The starting design is a 64-residue minibinder that lays its first and third helices against a Nudix hydrolase domain-containing protein from Candidatus Saccharibacteria.

Target: MNVSLESVAKTLLINEKNEVLVLTIGEYKAHPEKSFTPDLPGGRVDPGETSLVAARREMNEEAGIELAEGQFTLAYTKTEFYPKEHKSVSKFLYIARIDTTPEVTVSWEHASYEWMPVENLKSLQLRSFYREAVDYCFETGLV

Starting design: GEEETVEKLEQIADQVIALAKAGVDDETLEEVIRKALEKAGLPDEPSFSWVDNFVESVIFAANR

This is the structural model for those sequences.
């Protein structure tokens, strides 16, 4: 098959103080416009993996935080179609809530992290899907 | 070709959304999606998780 069904999963991790974990993308030579911009823990779903499993795995890899699958709730998902690139991309935003703020260990891909009040997500510069997904979360009271 | 195949995937998603608005339940919608993907030859090998992710996203959109 020459067509790809890809998936990406990211998470709003919200602590006991109602703050969300926001990462800063490090230097990204392939896509310089993304360098040093806000990001959420998450990434591409590996072959054979569900979006939930990927969200959990990426949280550990990118932030050093181990969460149980039951702590994640799907907040928003949408598939985008790219005919000229011969692919579709199913994008997922999860919410996970924790009772105690853990230590964060960012991976090599990120320059830094911040626990940001959830309200600040309203003005955070996020790529279009995640902007749409976060707005949905506010409109529906998920955050 | 590949471009046409992706356009068909989008048409399947649009069809499912229309069926949901007509009152078709989620279990039936899932079956419709899976049969349409199979007919289109997608995926052509058992990478079930990506199909499951696609199905979940389309049903979410249909019920939103």
């Amino acid at each position: 098959m020459n067509v790809s069904l890809e998936s990406v999963a990211k998470t709003l991790l919200i602590n006991e103080k109602n703050e969300v974990l926001v990462l800063t993308i490090g230097e990204y030579k392939a896509h310089p416009e993304k360098s040093f911009t806000p990001d959420l823990p998450g990434g591409r779903v590996d072959p054979g993996e569900t979006s939930l499993v990927a969200a959990r795995r990426e949280m550990n890899e990118e932030a050093g935080i181990e969460l149980a699958e039951g702590q994640f709730t799907l907040a928003y998902t949408k598939t985008e179609f790219y005919p000229k690139e011969h692919k579709s991309v199913s994008k997922f935003l999860y919410i996970a809530r924790i009772d105690t703020t853990p230590e964060v260990t960012v991976s090599w891909e990120h320059a830094s992290y911040e626990w940001m009040p959830v309200e600040n997500l309203k003005s955070l510069q996020l790529r279009s899907f995640y902007r749409e997904a976060v707005d949905y979360c506010f409109e529906t009271g998920l955050v | 070709g590949e471009e046409e195949t992706v356009e068909k995937l989008e048409q399947i998603a649009d069809q499912v959304i229309a069926l949901a608005k007509a009152g078709v339940d989620d279990e039936t919608l899932e079956e419709v999606i899976r049969k349409a993907l199979e007919k289109a030859g997608l995926p052509d090998e058992p990478s079930f998780s990506w199909v499951d992710n696609f199905v979940e996203s389309v049903i979410f959109a249909a019920n939103r």

Helix 1 sits against the target's Val3, Phe81, Pro83 and His86, while helix 3 follows the target strand from Leu74 to Phe81 and also reaches Leu5 and Phe92. All structures and outcomes here are computed, not measured. Each round mutates the incumbent, the best design so far, and is compared with it.

Binder Leu9, in helix 1, packs against target Phe81. What is the net effect of L9E on predicted binding?

Prediction: A large loss. The variant has no reliable pose, probably because a charged carboxylate is costly in this nonpolar spot.

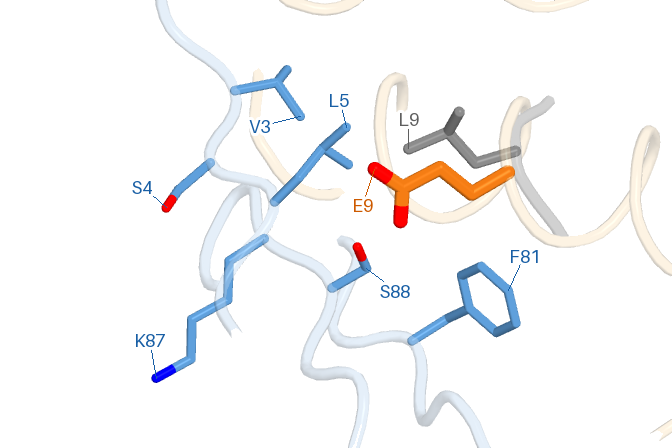
L9E laid onto the earlier pose near target Leu5 and Phe81, with the old side chain gray, the new one orange and target residues blue. Here and below, any dashes link polar atoms that lie close in one sampled model; the description keeps to bonds found in a majority of the models.

Leu9 still meets target Phe81, and binder Trp50 in helix 3 rests on target Leu5. Should L9V with W50Y go forward?

Prediction: Yes, modelled binding improves, making this the incumbent. Val9 only grazes Phe81, while Tyr50 keeps Leu5, adds target Val45, Asp46 and Pro47, and hydrogen-bonds to the Val45 backbone. Tyrosine's hydroxyl may suit that loop, though this round cannot separate the mutations.

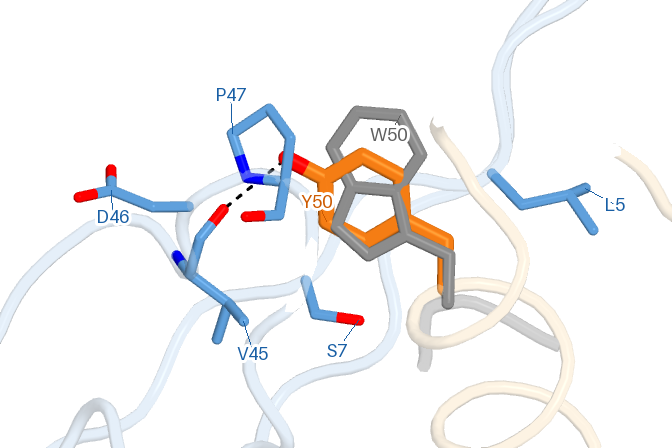
W50Y with target Leu5, Val45, Asp46 and Pro47.

Binder Pro46, in a loop, has no steady target contact, while Phe60 in helix 3 covers target Ala75, Tyr76 and Thr77. Do P46V and F60L make the modelled binder stickier?

Prediction: No, far less sticky, with no dependable pose. Losing the broad ring, the proline's rigidity or both could be responsible.

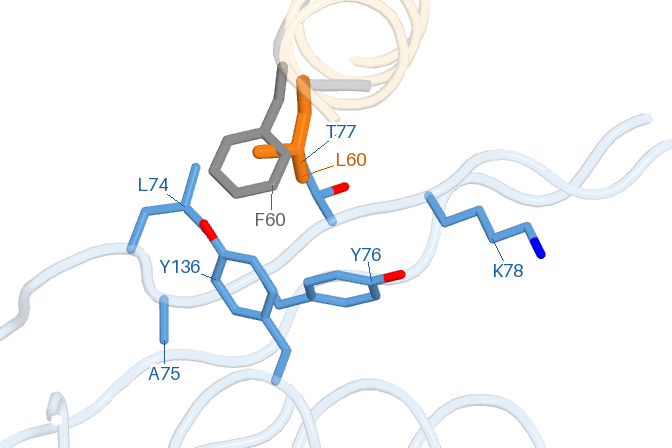
F60L laid onto the earlier pose beside target Ala75, Tyr76 and Thr77.

Binder Glu3, early in helix 1, leans on target Pro83 and Lys84. Does E3D push predicted affinity up or down?

Prediction: Sharply down. Asp3 only brushes those residues and His86, and other helix 1 contacts slip. The charge is unchanged, so the shorter reach is a likely cause.

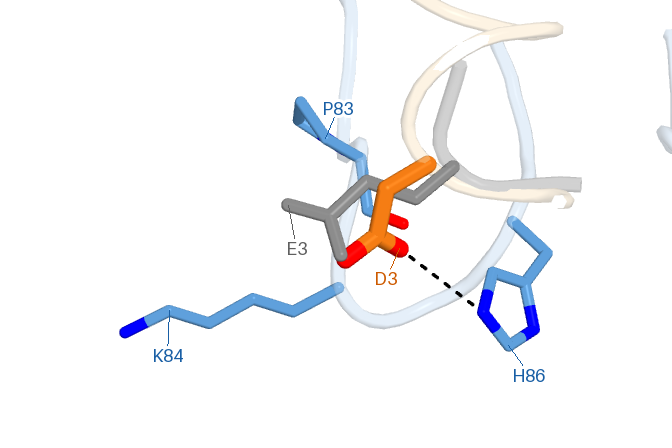
E3D with target Pro83, Lys84 and His86.

The binder's terminal Arg64 packs against target Tyr76 and Tyr136 and hydrogen-bonds to Tyr76 and the Thr77 backbone. Which way does computed affinity move with R64L?

Prediction: It stays about level, and the incumbent stands. Leu64 keeps only Tyr136, suggesting that hydrogen bonds at this chain end contribute little.

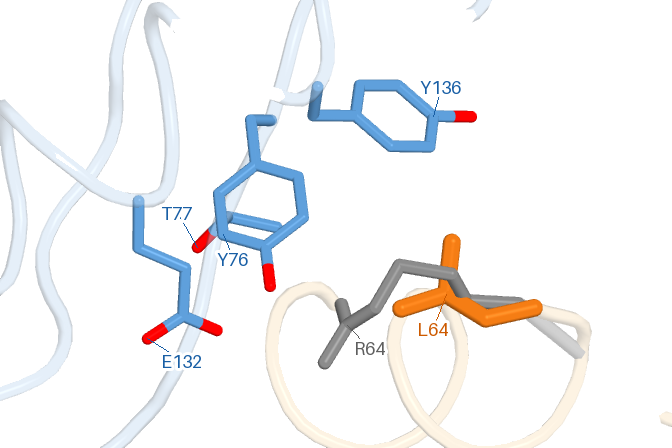
R64L with target Tyr76, Thr77 and Tyr136.

Binder Glu10, in helix 1, lies against target Phe81. What does E10L do to predicted binding?

Prediction: It brings a large loss. Leu10 still meets Phe81, but binder Glu2, Glu3 and Val6 each give up some packing. The helix may shift, though the local contacts do not explain why.

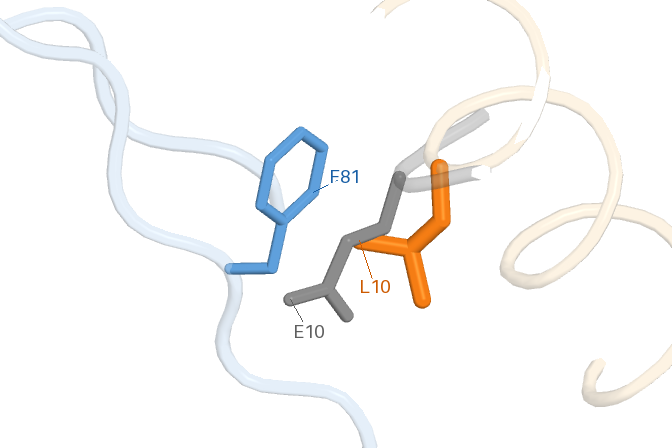
E10L with target Phe81.

Binder Glu2, at the tip of helix 1, touches target Asn2, Val3 and His86. Is E2V worth carrying forward?

Prediction: No, it seems to undermine modelled binding badly. Val2 retains only His86, perhaps because a short, branched side chain cannot span to the target's N-terminus.

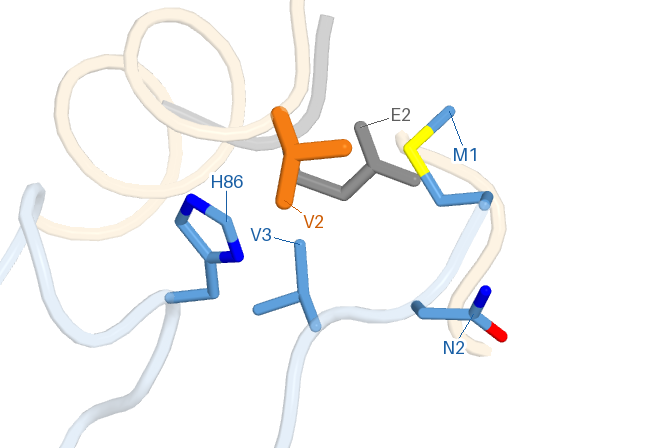
E2V with target Asn2, Val3 and His86.

In helix 1, binder Val6 nestles among target Val3, Phe81, Pro83, His86 and Lys87, while loop residue Gly41 skims target Met1. Do V6Y and G41W make for a stickier binder in the model?

Prediction: No, much less sticky. Tyr6 trades Lys87 for Tyr82, and Trp41 reaches Met1, Val3 and Leu5, but binder Glu2, Glu3 and Thr5 lose contacts. Either bulky ring might wedge helix 1 out of place.

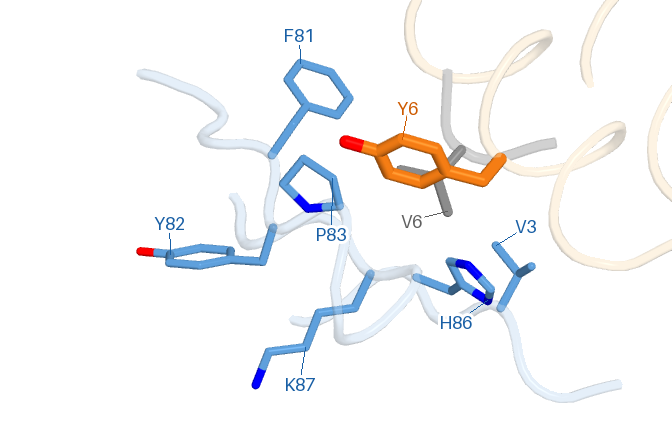
V6Y with target Val3, Phe81, Tyr82, Pro83 and His86.

Binder Ile17 in helix 1 makes no lasting target contact, and Val58 in helix 3 just reaches target Thr79. Do I17V and V58I raise or lower predicted affinity?

Prediction: They raise it, and the pair joins the incumbent. Ile58 now packs against Thr79, plausibly filling a small gap with its extra carbon. Val17 stays off the interface but could contribute through the binder's fold.

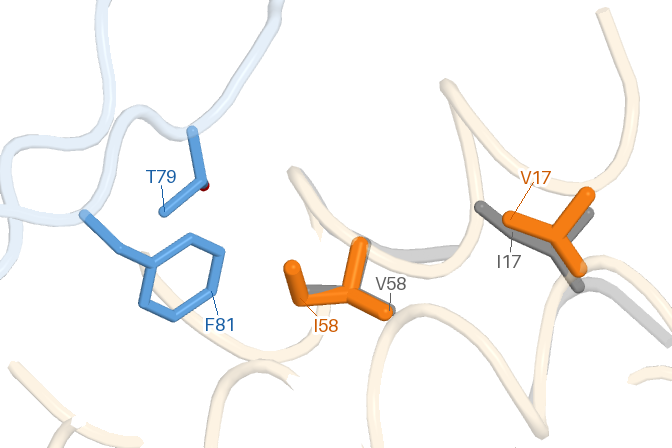
V58I and I17V, with target Thr79 and Phe81.

Binder Phe60 spreads over target Ala75, Tyr76, Thr77 and Tyr136. Where does computed affinity go with F60V?

Prediction: Steeply downward, and the pose becomes uncertain. Like the earlier variant carrying leucine here, this suggests the patch needs a broad, flat side chain.

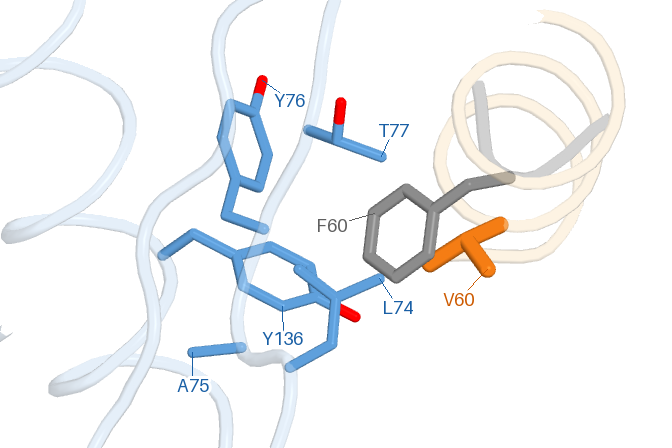
F60V laid onto the earlier pose near target Ala75, Tyr76, Thr77 and Tyr136.

In helix 3, binder Tyr50 rests on target Leu5 and Ile58 on target Thr79. What is the net effect of Y50V plus I58Y on predicted binding?

Prediction: A large loss, with no trustworthy pose. Valine may leave Leu5 uncovered, or tyrosine may crowd Thr79.

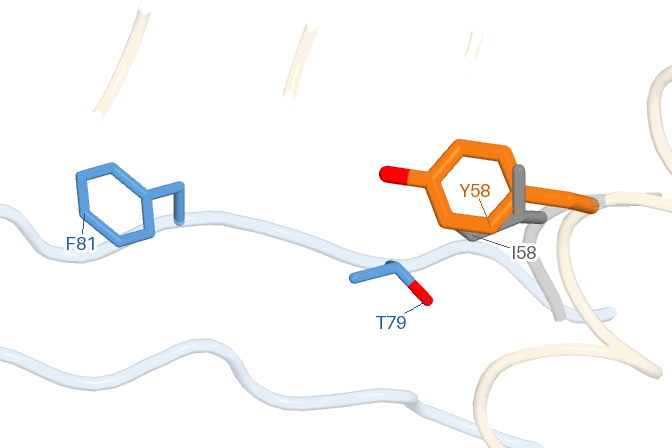
I58Y with target Thr79 and Phe81.

Binder Glu2 contacts target Met1, Asn2, Val3 and His86, hydrogen-bonding to the Asn2 backbone. Ser49 in helix 3 bonds to the backbone of target Gly48 and Glu49. Should E2F with S49Q advance?

Prediction: No, modelled binding weakens. Phe2 keeps the same neighbours and Gln49 still touches Gly48, but both positions lose their hydrogen bonds, and either loss might matter.

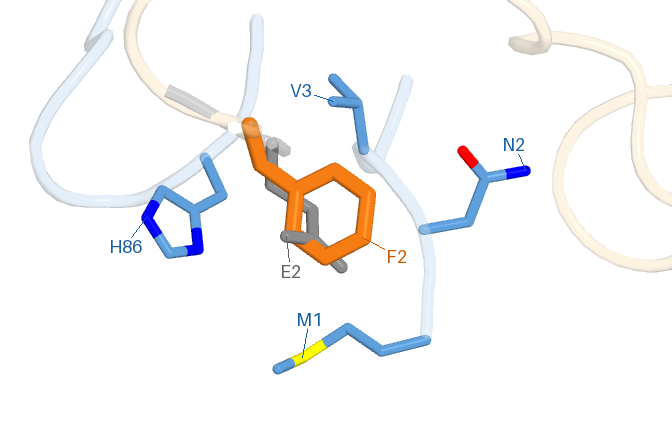
E2F with target Met1, Asn2, Val3 and His86.

Binder Val9 only grazes target Phe81. Does V9L, restoring the original residue, make the modelled binder stickier?

Prediction: Yes, and it becomes the incumbent. Leu9 lightly touches target Leu5 and Phe81, and binder Ile58 now reaches Phe81 too. Leucine may fill the space between the helices better, which hints that W50Y drove the earlier paired gain.

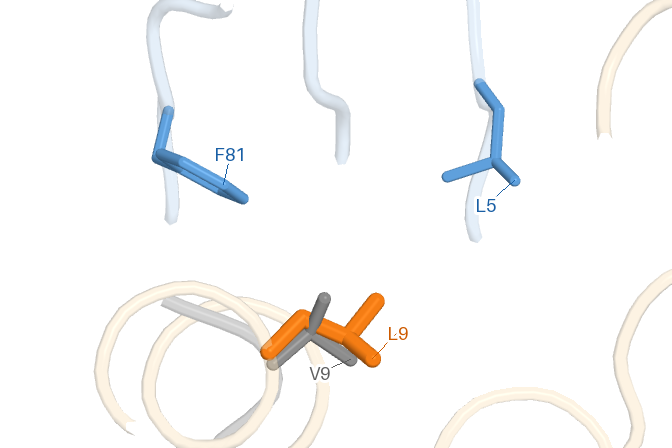
V9L with target Leu5 and Phe81.

Binder Glu2 sits against the target's N-terminus and His86. Ser57 in helix 3 hydrogen-bonds to target Thr77 and Thr79 and touches Phe92. Do E2F and S57V push predicted affinity up or down?

Prediction: Far down, leaving no reliable pose. Valine has no hydroxyl to offer the threonines, a plausible cause, although E2F may share the blame.

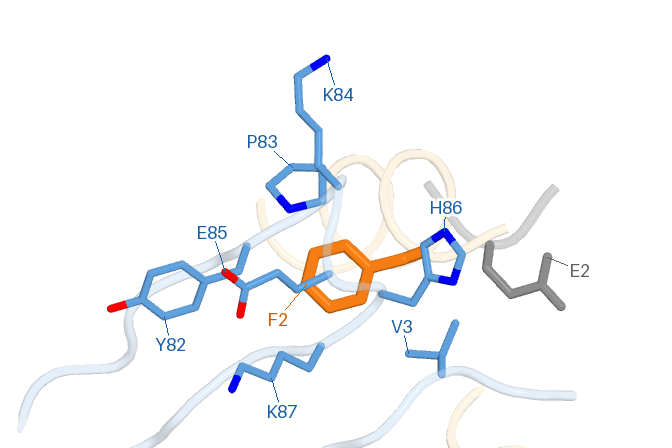
E2F laid onto the earlier pose near target Val3, Pro83 and His86.

Binder Glu10 touches target Phe81, and Phe54 in helix 3 packs against target Leu5, Thr79 and Phe81. Which way does computed affinity move with E10L and F54R?

Prediction: Sharply downward, with no convincing pose. Arginine would put charge into a largely nonpolar cluster, but E10L already fared badly alone, so the effect of F54R is unresolved.

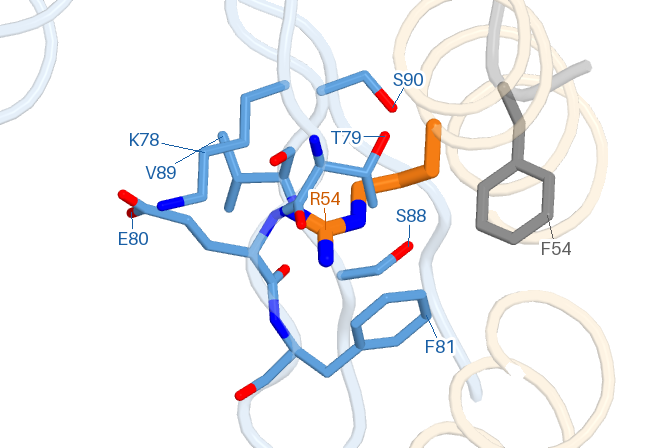
F54R laid onto the earlier pose near target Thr79, Phe81 and Ser90.

Binder Glu7, in helix 1, rests against target Pro83. What does E7Q do to predicted binding?

Prediction: It has no clear effect, so the incumbent stays. Gln7 keeps the contact, suggesting that charge matters little here.

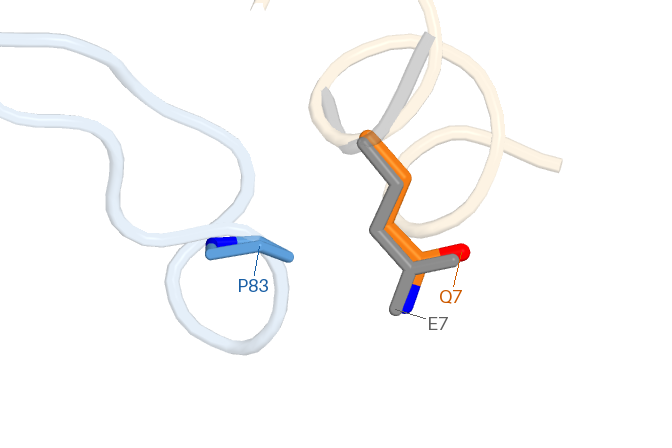
E7Q with target Pro83.

Binder Glu2 meets target Met1, Asn2, Val3 and His86, and Glu10 meets target Phe81. Should E2L with E10F go forward?

Prediction: They are optional, as modelled binding seems unaffected, and the incumbent is kept. Leu2 holds all but Met1, and Phe10 packs against Phe81. Neither glutamate appears indispensable, though opposing effects could be cancelling.

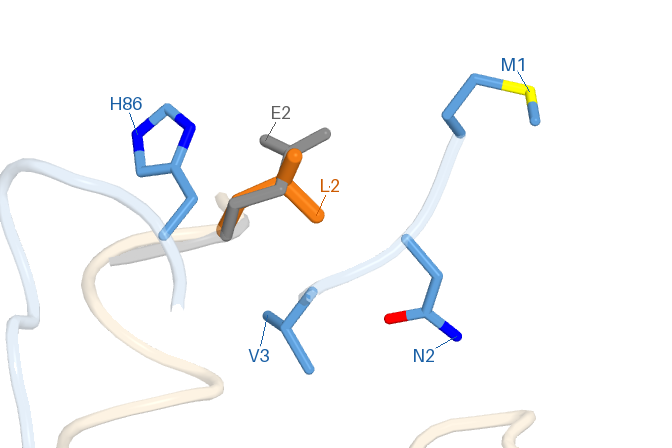
E2L with target Met1, Asn2, Val3 and His86.

The best design comes from the V9L round and differs from the start by I17V, W50Y and V58I. Its predicted binding is far better, and its interface is modelled with confidence.

Final design: GEEETVEKLEQIADQVVALAKAGVDDETLEEVIRKALEKAGLPDEPSFSYVDNFVESIIFAANR

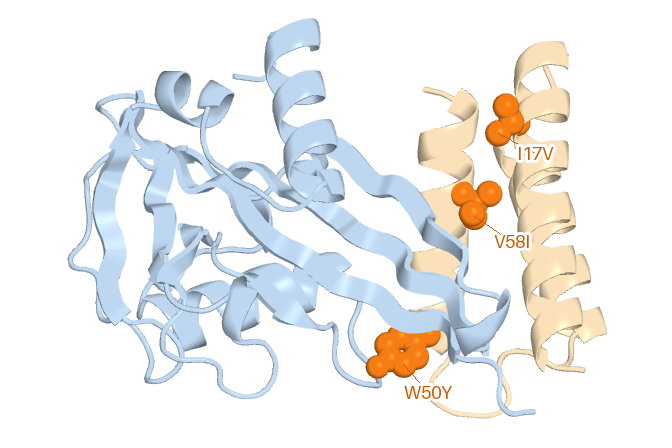
The final complex, with the target pale blue, the binder pale orange and side chains that differ from the start as orange spheres.

The predictions favor a fitted nonpolar cluster around target Leu5, Thr79 and Phe81, built from binder Leu9, Tyr50, Phe54 and Ile58. They also favor a broad aromatic at binder position 60 over the target strand from Leu74 to Thr77. The best design keeps small hydroxyls at Ser49, facing the target's Gly48 backbone, and Ser57, facing Thr77 and Thr79, though neither was changed alone.

On helix 1, the models prefer reach at positions 2 and 3 and appear to suit a compact Val6. Glutamine is tolerated at position 7, as is leucine at 64. The changes to avoid are charge at 9, shortening at 2, 3 or 60, leucine at 10 and, more tentatively, bulky rings at 6, 41 or 58.